User: The target is an EthD domain-containing protein: MSFNLLILYACHDDAKFDMQYYLHVHMPLVERYWRPAGLLGWKVIEFGAHHQSGDYAGCPPPRIANLMTWEDEESYCAASKGPGASEICADAMTFSNRKPIFITGTTVDMG
The starting binder is an antibody Fv: VH: EVQLVQSGAEVKKPGESLKISCKGSGYTFTRTTIGWVRQMPGKGLEWMGIIKLNIDDIRYSPSFQGQVTISADKSISTAYLQWSSLKASDTAMYYCARMGIPALKESFWGQGTLVTVSS VL: DIQMTQSPSSLSASVGDRVTITCRASQSDLIVVNWYQQKPGKAPKLLIYAASNLQSGVPSRFSGSGSGTDFTLTISSLQPEDFATYYCQQSDYNLYTFGQGTKVEVK

The two are predicted to dock like this:
Amino acid sequence: MSFNLLILYACHDDAKFDMQYYLHVHMPLVERYWRPAGLLGWKVIEFGAHHQSGDYAGCPPPRIANLMTWEDEESYCAASKGPGASEICADAMTFSNRKPIFITGTTVDMG
Amino acid sequence: EVQLVQSGAEVKKPGESLKISCKGSGYTFTRTTIGWVRQMPGKGLEWMGIIKLNIDDIRYSPSFQGQVTISADKSISTAYLQWSSLKASDTAMYYCARMGIPALKESFWGQGTLVTVSS
Amino acid sequence: DIQMTQSPSSLSASVGDRVTITCRASQSDLIVVNWYQQKPGKAPKLLIYAASNLQSGVPSRFSGSGSGTDFTLTISSLQPEDFATYYCQQSDYNLYTFGQGTKVEVK
């Protein structure tokens, strides 16, 4: 079963995020190290300001997400501690002024 | 050639204002992060703050919050460090630096601006 | 407020020696540690970024390691041009802090 990393960005009212850098500089760096290490694919989502629903008391929802799909949990865990991981994490300070949120989980079913 | 060229040395009196500059050339200025670093005579390095030009974000070290103003003029590729009222304790070397961009493996420093504040 | 405790404050070494400099960060959550070299009258030069990544143009005798709160800069075989002051520096999204520096002197 595939394993997923969901990264959430721009979760604050004052959050700023450089999408062009992320897509054209950061993601190539990620692929260079993590594609050989078991990264199967990724999807970057930009959420619209007017499409929020539900009640988020005291916590604005994220504006950007990246869903990264991995071969398995072992591959993800090894990559997160392996070559390039520190460089990838450090690069986030270039395109974002706020810390990302990392959420992991196993794929249960697919449509 | 990538360069950061800082304005010349300054001799000032306590209470005077000052704005020093850091001009970048040989690269796209608006996609960079510029940091300011103080080095007092015979002492170590101290971060003062940064400006992330790609997202227009300015952050100060707590020790320097409210003490200086960091700004930039993107049209002339120049970052600034500014005091409204200098103190003798502001006597130091001030560096600007283009912060390292891990994905691009780039980091460059200006030559420094010596500021002397004495009555 | 993040603090970096760098040690030793100075050391004496000979050309060819293995030199080790350490830094301890006051917290470990999502921090980045870099290493700089500074010679008298010169601007600092970045050697290592994000704990272990060698900056372009820096000789391979320099290496960095560490995680969590403990970080190390190693010079495997000291050369004459390596006598300088070394600084660790940490950052997170808002804060940057230098260590106090380590002066590497000729024995």
Where does it sit?

Expert: It covers helical residues Y21, V25 and much of S86–F95, loop residues D14, K16–D18 and S96–P100, and strand residue F102. All structures and binding effects here are model predictions, not experimental findings.

Numbering is sequential along each chain. HC and LC mark the binder's heavy and light chains, and unmarked residues are the target's. Each design is built on and compared with the reference, the best so far.

User: Take HC R59L, LC S52F and LC Y93K. HC R59 is near the like-charged R98, LC S52 grazes S86, and LC Y93 lies against A92, M93 and S96–P100. Is this a predicted improvement?

Expert: No, a large step backward, with no reliable placement on the target. Lysine may be repelled by R98 and K99, though the substitutions cannot be judged separately.

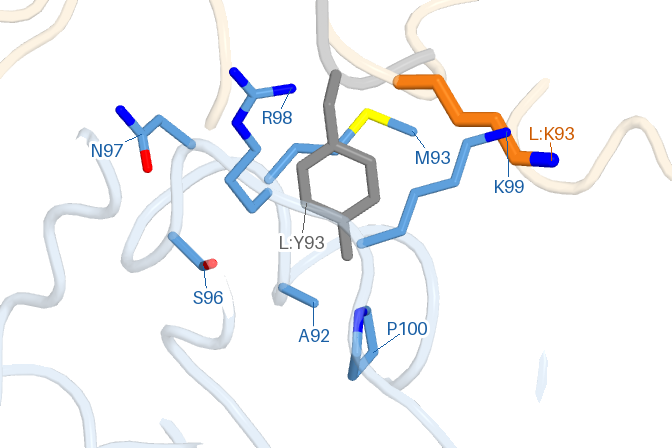
LC Y93K overlaid on the reference pose beside A92, M93 and S96–P100, with the old side chain gray, the new one orange and the target blue. Throughout, dashed lines are the polar contacts of just the one model drawn; the description keeps to bonds found in a majority of the models.

User: LC Y49 hydrogen-bonds to E87, and LC D92 brushes M93 and K99. With LC Y49I and LC D92L, does the modelled hold change?

Expert: Yes, it loses much of its predicted hold, and the pose is uncertain. Greasy side chains probably make poor partners for the charged E87 and K99.

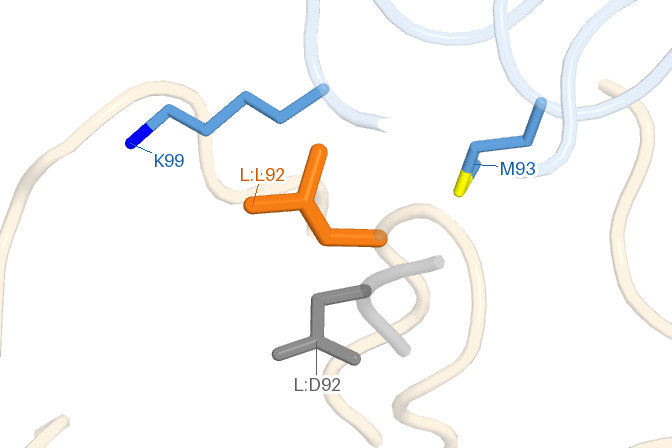
LC D92L with M93 and K99.

User: LC S91 and LC D92, in CDR-L3, both skim M93. What is the expected affinity change for LC S91W with LC D92W?

Expert: A large decrease, with no dependable binding geometry. Adjacent tryptophans may be too bulky here.

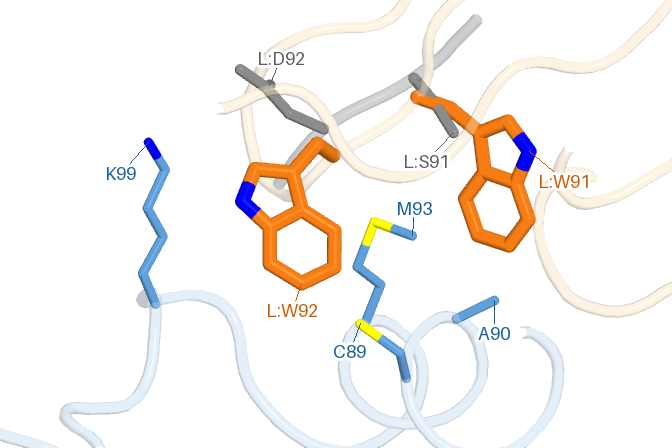
LC S91W and LC D92W near C89, A90, M93 and K99.

User: HC T33 has no consistent contact, HC L104 rests on V25, and LC N94 grazes N97. Is HC T33I with HC L104N and LC N94Q an upgrade?

Expert: Yes, a predicted upgrade, and the new reference carries all three. HC I33 brushes M93 and T94, the longer LC Q94 reaches R98 as well as N97, and HC N104 gives up V25. Better edge filling may help, but such faint contacts explain little.

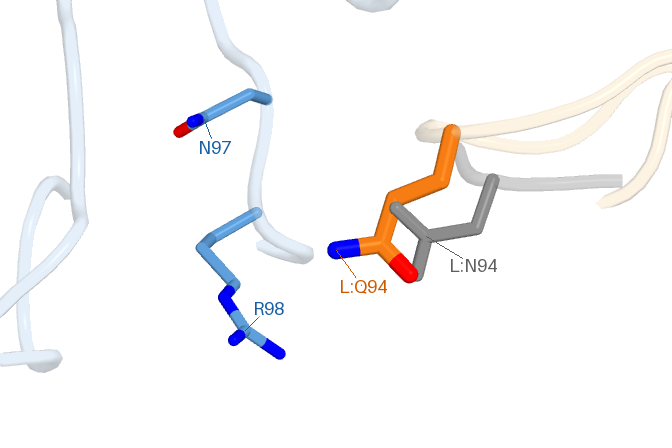
LC N94Q with N97 and R98.

User: Consider HC K52S, HC I101W and HC A103T. HC K52 hydrogen-bonds to the M93 and S96 backbone, HC I101 leans on Y21, and the HC A103 backbone bonds to D91. Does this improve on the reference?

Expert: No, it is predicted to be far worse. HC S52 only grazes T94, HC W101 lies against S86, E87 and A90, and HC T103 disengages. The lost hydrogen bonds probably outweigh the light chain's gains, including an LC D92 salt bridge to K99.

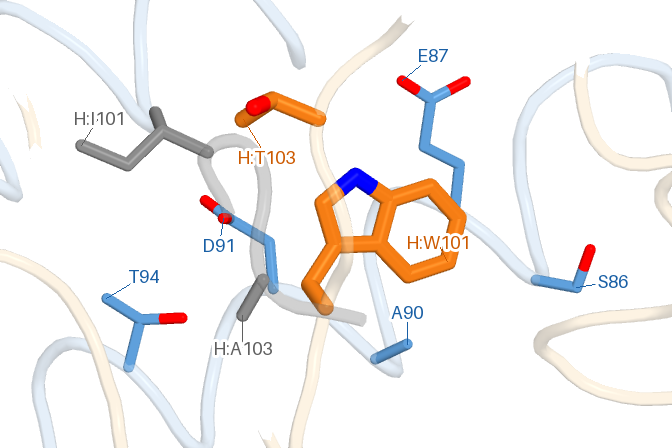
HC I101W and HC A103T near S86, E87, A90, D91 and T94, with the old binder overlaid on the new pose.

User: If we swap in HC D56Y, HC A103H and LC Y93M, does the grip change? The first two positions bond through their backbones to K16 and D91 respectively, while LC Y93 covers A92, M93 and S96–P100.

Expert: Not really; the predicted hold is about the same, so the reference stays. HC Y56 keeps the backbone bond, HC H103 trades D91 for a bond to Y21, and LC M93 retains everything but P100. Methionine seems a workable hydrophobic stand-in.

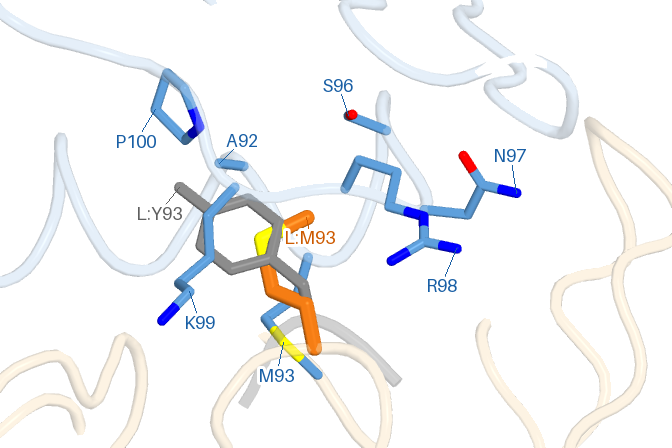
LC Y93M with A92, M93 and S96–P100.

User: HC N54 hydrogen-bonds to D18 and the T94 backbone, HC I55 nestles against K16–D18, and LC I31 skims M93. What affinity change is expected from HC N54Y, HC I55Y and LC I31W?

Expert: A large decrease, and the complex cannot be modelled reliably. The rings may crowd CDR-H2 and disrupt the asparagine's bonds.

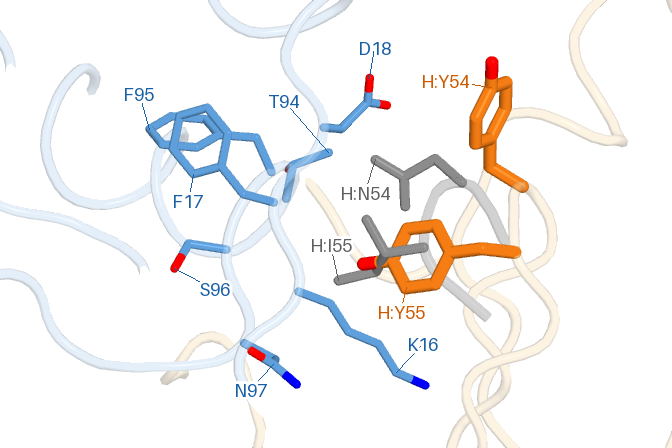
HC N54Y and HC I55Y overlaid on the reference pose near K16–D18 and T94–N97.

User: Is HC I55H with LC I31V an upgrade? Those isoleucines sit against K16–D18 and lightly on M93, respectively.

Expert: No, a steep predicted downgrade, with no trustworthy pose. Both rings tried at HC 55 accompany large setbacks, suggesting that the patch around F17 prefers an aliphatic side chain. However, LC I31 changes both times too.

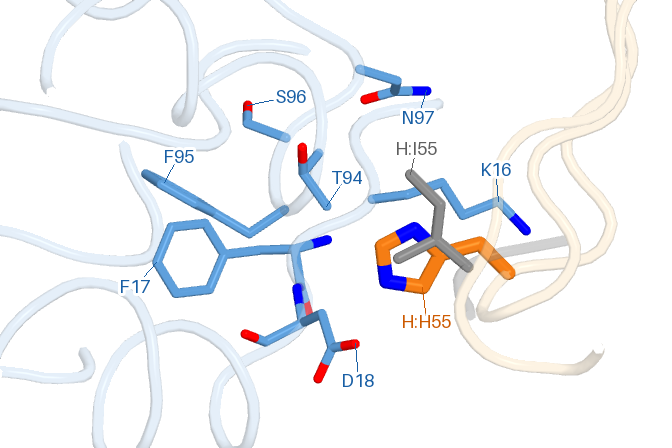
HC I55H near K16–D18 and T94–N97.

User: HC I33 brushes M93 and T94, and LC L30 rests against K99. Is HC I33V with LC L30W an improvement?

Expert: No, a predicted step backward. LC W30 adds P100 and F102, while the shorter HC V33 loses M93. That loss may matter, or tryptophan may fit awkwardly despite its reach.

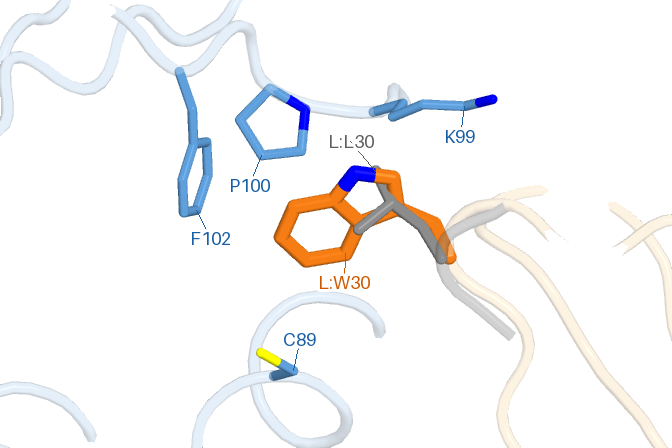
LC L30W with C89, K99, P100 and F102.

User: Do HC K52R, LC S91A and LC Y93F alter the hold? HC K52 bonds to the M93 and S96 backbone, LC S91 grazes M93, and LC Y93 spans A92, M93 and S96–P100.

Expert: Not really; it is predicted to match the reference, which stays. HC R52 keeps the M93 bond and exchanges the S96 bond for contact with N97. LC A91 still grazes M93, and LC F93 preserves the tyrosine's contacts, so the hydroxyl looks dispensable.

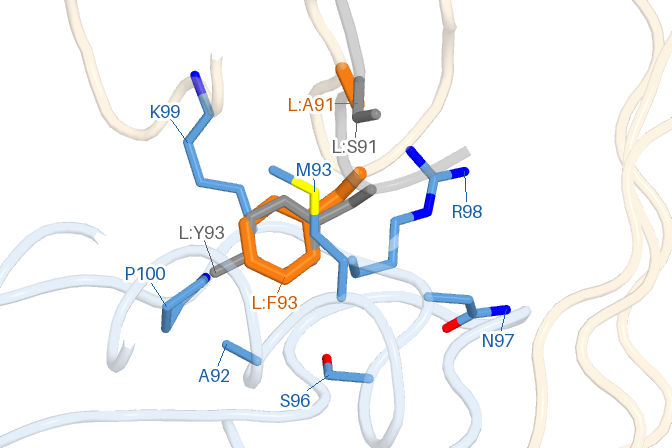
LC Y93F and LC S91A near A92, M93 and S96–P100.

User: What affinity change is expected for LC Q27M, LC Y93E and LC Q94Y? LC Q27 has no regular partner, LC Y93 covers that same patch, and LC Q94 skims N97 and R98.

Expert: A large decrease, without a credible pose. Glutamate might seem suited to R98 and K99, but like lysine it accompanies a severe setback. LC 93 probably needs hydrophobic surface more than either charge.

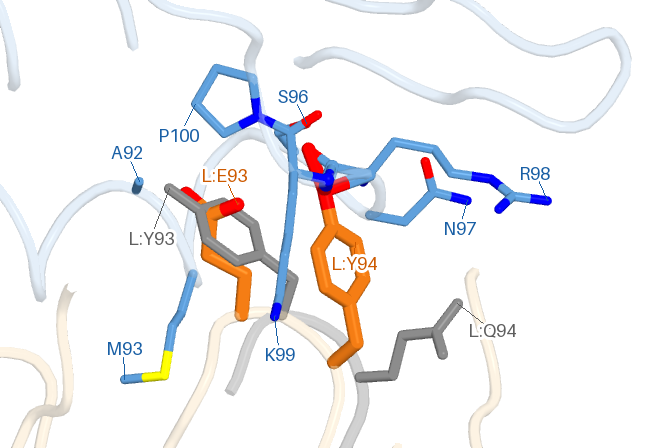
LC Y93E and LC Q94Y near A92, M93 and S96–P100.

User: HC K105 forms a salt bridge with E87, though it is near R32. LC D29 forms one with K99, and LC Y93 lies along S96–P100. Is HC K105S with LC D29N and LC Y93K an upgrade?

Expert: No, a major predicted downgrade, and its placement is uncertain. It removes the charges behind both bridges and puts lysine in a largely buried-looking spot; any of these could be responsible.

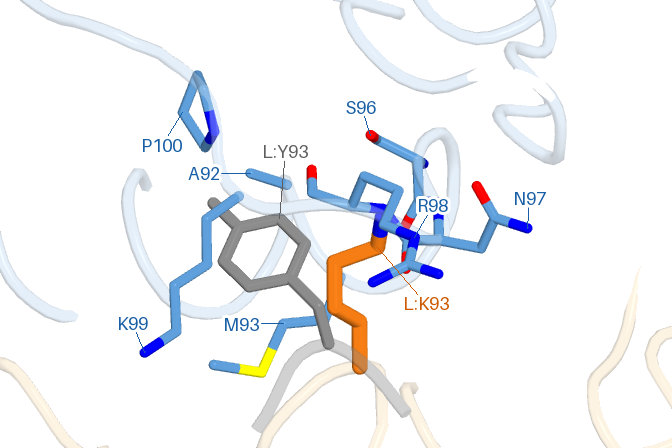
LC Y93K overlaid on the reference pose beside A92, M93 and S96–P100.

User: Do HC R31E, LC D29P and LC N53Y improve on the reference? HC R31 brushes Q20, Y21 and V25, LC D29 pairs with K99, and LC N53 hydrogen-bonds to S86.

Expert: No, the prediction is much worse. HC E31 settles against Y21, LC P29 only grazes K99, and LC Y53 bonds to the G84 backbone instead. Losing the salt bridge is a plausible cause, and proline may also distort CDR-L1.

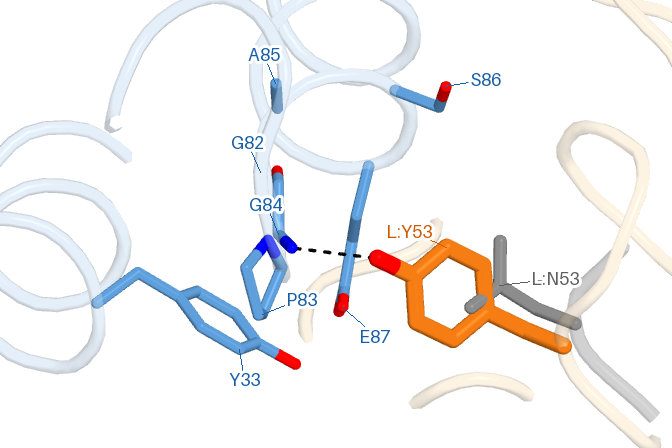
LC N53Y near Y33 and G82–E87.

User: HC N104 has no lasting contact, LC L30 leans on K99, and framework residue LC Y49 now only skims E87. Do HC N104Y, LC L30W and LC Y49R change the hold?

Expert: Yes, it is predicted to loosen. HC Y104 brushes L29, R32 and E87, LC W30 adds F102, and LC R49 forms a salt bridge with E87. These gains do not explain the decline, though both designs with LC L30W fall behind.

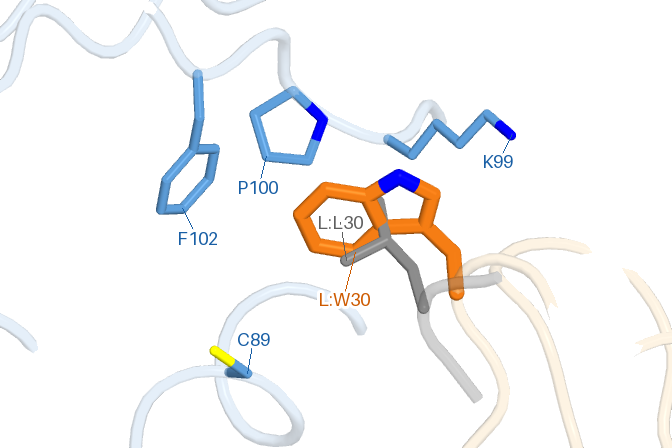
LC L30W with C89, K99, P100 and F102.

User: HC R59 now forms a salt bridge with D14 while remaining near R98, and LC D92 grazes M93. What affinity change is expected from HC R59S with LC D92V?

Expert: A decrease. HC S59 loses touch with the target, while LC V92 still grazes M93. The bridge may be worth more than relief from R98, although every design replacing LC D92 also declines.

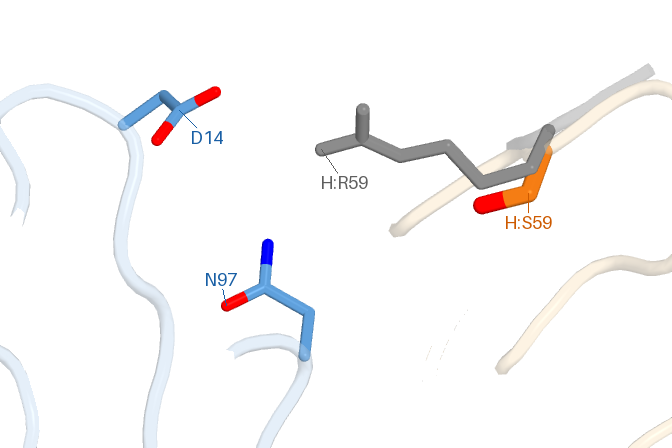
HC R59S with D14 and N97.

User: LC V32 sits against A90 and M93, and LC A51 has no consistent contact. Is LC V32T with LC A51D an upgrade?

Expert: Yes, a predicted upgrade, and both enter the reference. LC T32 lies against C89 and A90, LC D51 meets S86, and LC L30 gains C89, although LC N53 loses its S86 bond. Small polar side chains may seat the light chain better along this helix.

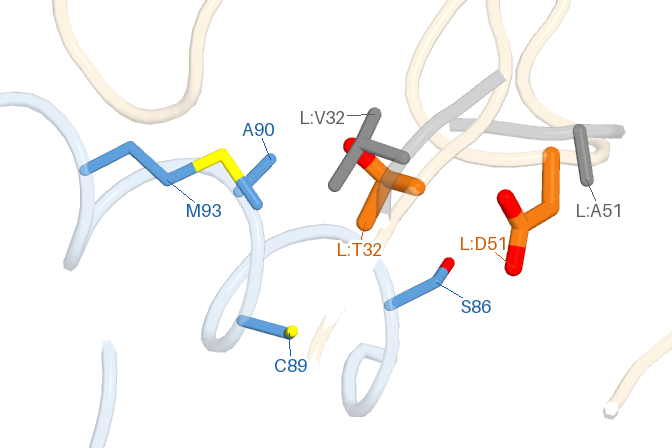
LC V32T and LC A51D near S86, C89, A90 and M93.

User: HC I101 leans on Y21, LC Y93 covers A92, M93 and S96–P100, and LC L95 has no regular contact. Is HC I101V with LC Y93F and LC L95V an improvement?

Expert: Yes, a predicted improvement, and all three carry forward. HC V101 lies against E87, A90 and D91, LC F93 keeps the whole patch, and LC V95 stays clear. HC I33 firms up against M93 and T94, and HC I55 adds S96. The smaller valine may let the heavy chain settle closer, but no design isolates it.

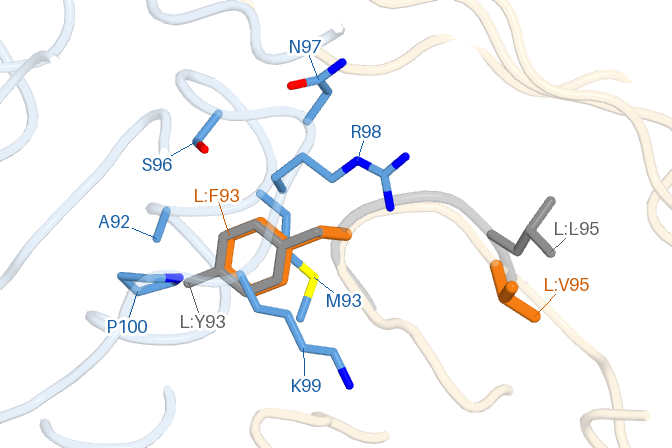
LC Y93F and LC L95V near A92, M93 and S96–P100.

User: Which design is best overall?

Expert: That last one, predicted to be far better than the start, with a confidently modelled interface. It carries HC T33I, HC I101V, HC L104N, LC V32T, LC A51D, LC Y93F, LC N94Q and LC L95V.

Its sequence is: VH: EVQLVQSGAEVKKPGESLKISCKGSGYTFTRTIIGWVRQMPGKGLEWMGIIKLNIDDIRYSPSFQGQVTISADKSISTAYLQWSSLKASDTAMYYCARMGVPANKESFWGQGTLVTVSS VL: DIQMTQSPSSLSASVGDRVTITCRASQSDLITVNWYQQKPGKAPKLLIYADSNLQSGVPSRFSGSGSGTDFTLTISSLQPEDFATYYCQQSDFQVYTFGQGTKVEVK

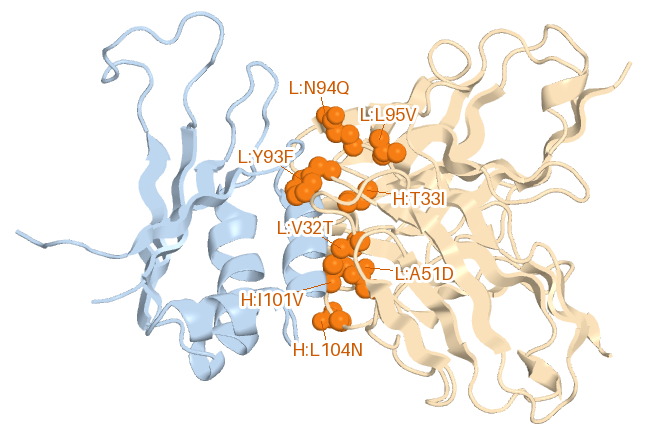
The final complex, with the target pale blue, the binder pale orange and side chains that differ from the start as orange spheres.

User: What does this target want from a binder?

Expert: The predictions favor a large hydrophobic side chain at LC 93 across A92, M93 and S96–P100, and aliphatic ones at HC 33, HC 55, HC 101 and LC 30. They favor a long hydrogen-bond donor at HC 52 for the M93 backbone, and asparagine at HC 54 for D18 and T94. Small polar residues at LC 32 and LC 51 suit the S86–A90 stretch. Charges are best kept paired, with LC D29 and LC D92 facing K99, and HC R59 facing D14.

Since substitutions come in groups, these preferences are inferences. The predictions argue against either charge at LC 93, rings at HC 54 or HC 55, tryptophan at LC 30, LC 91 or LC 92, and removing the acids that face K99.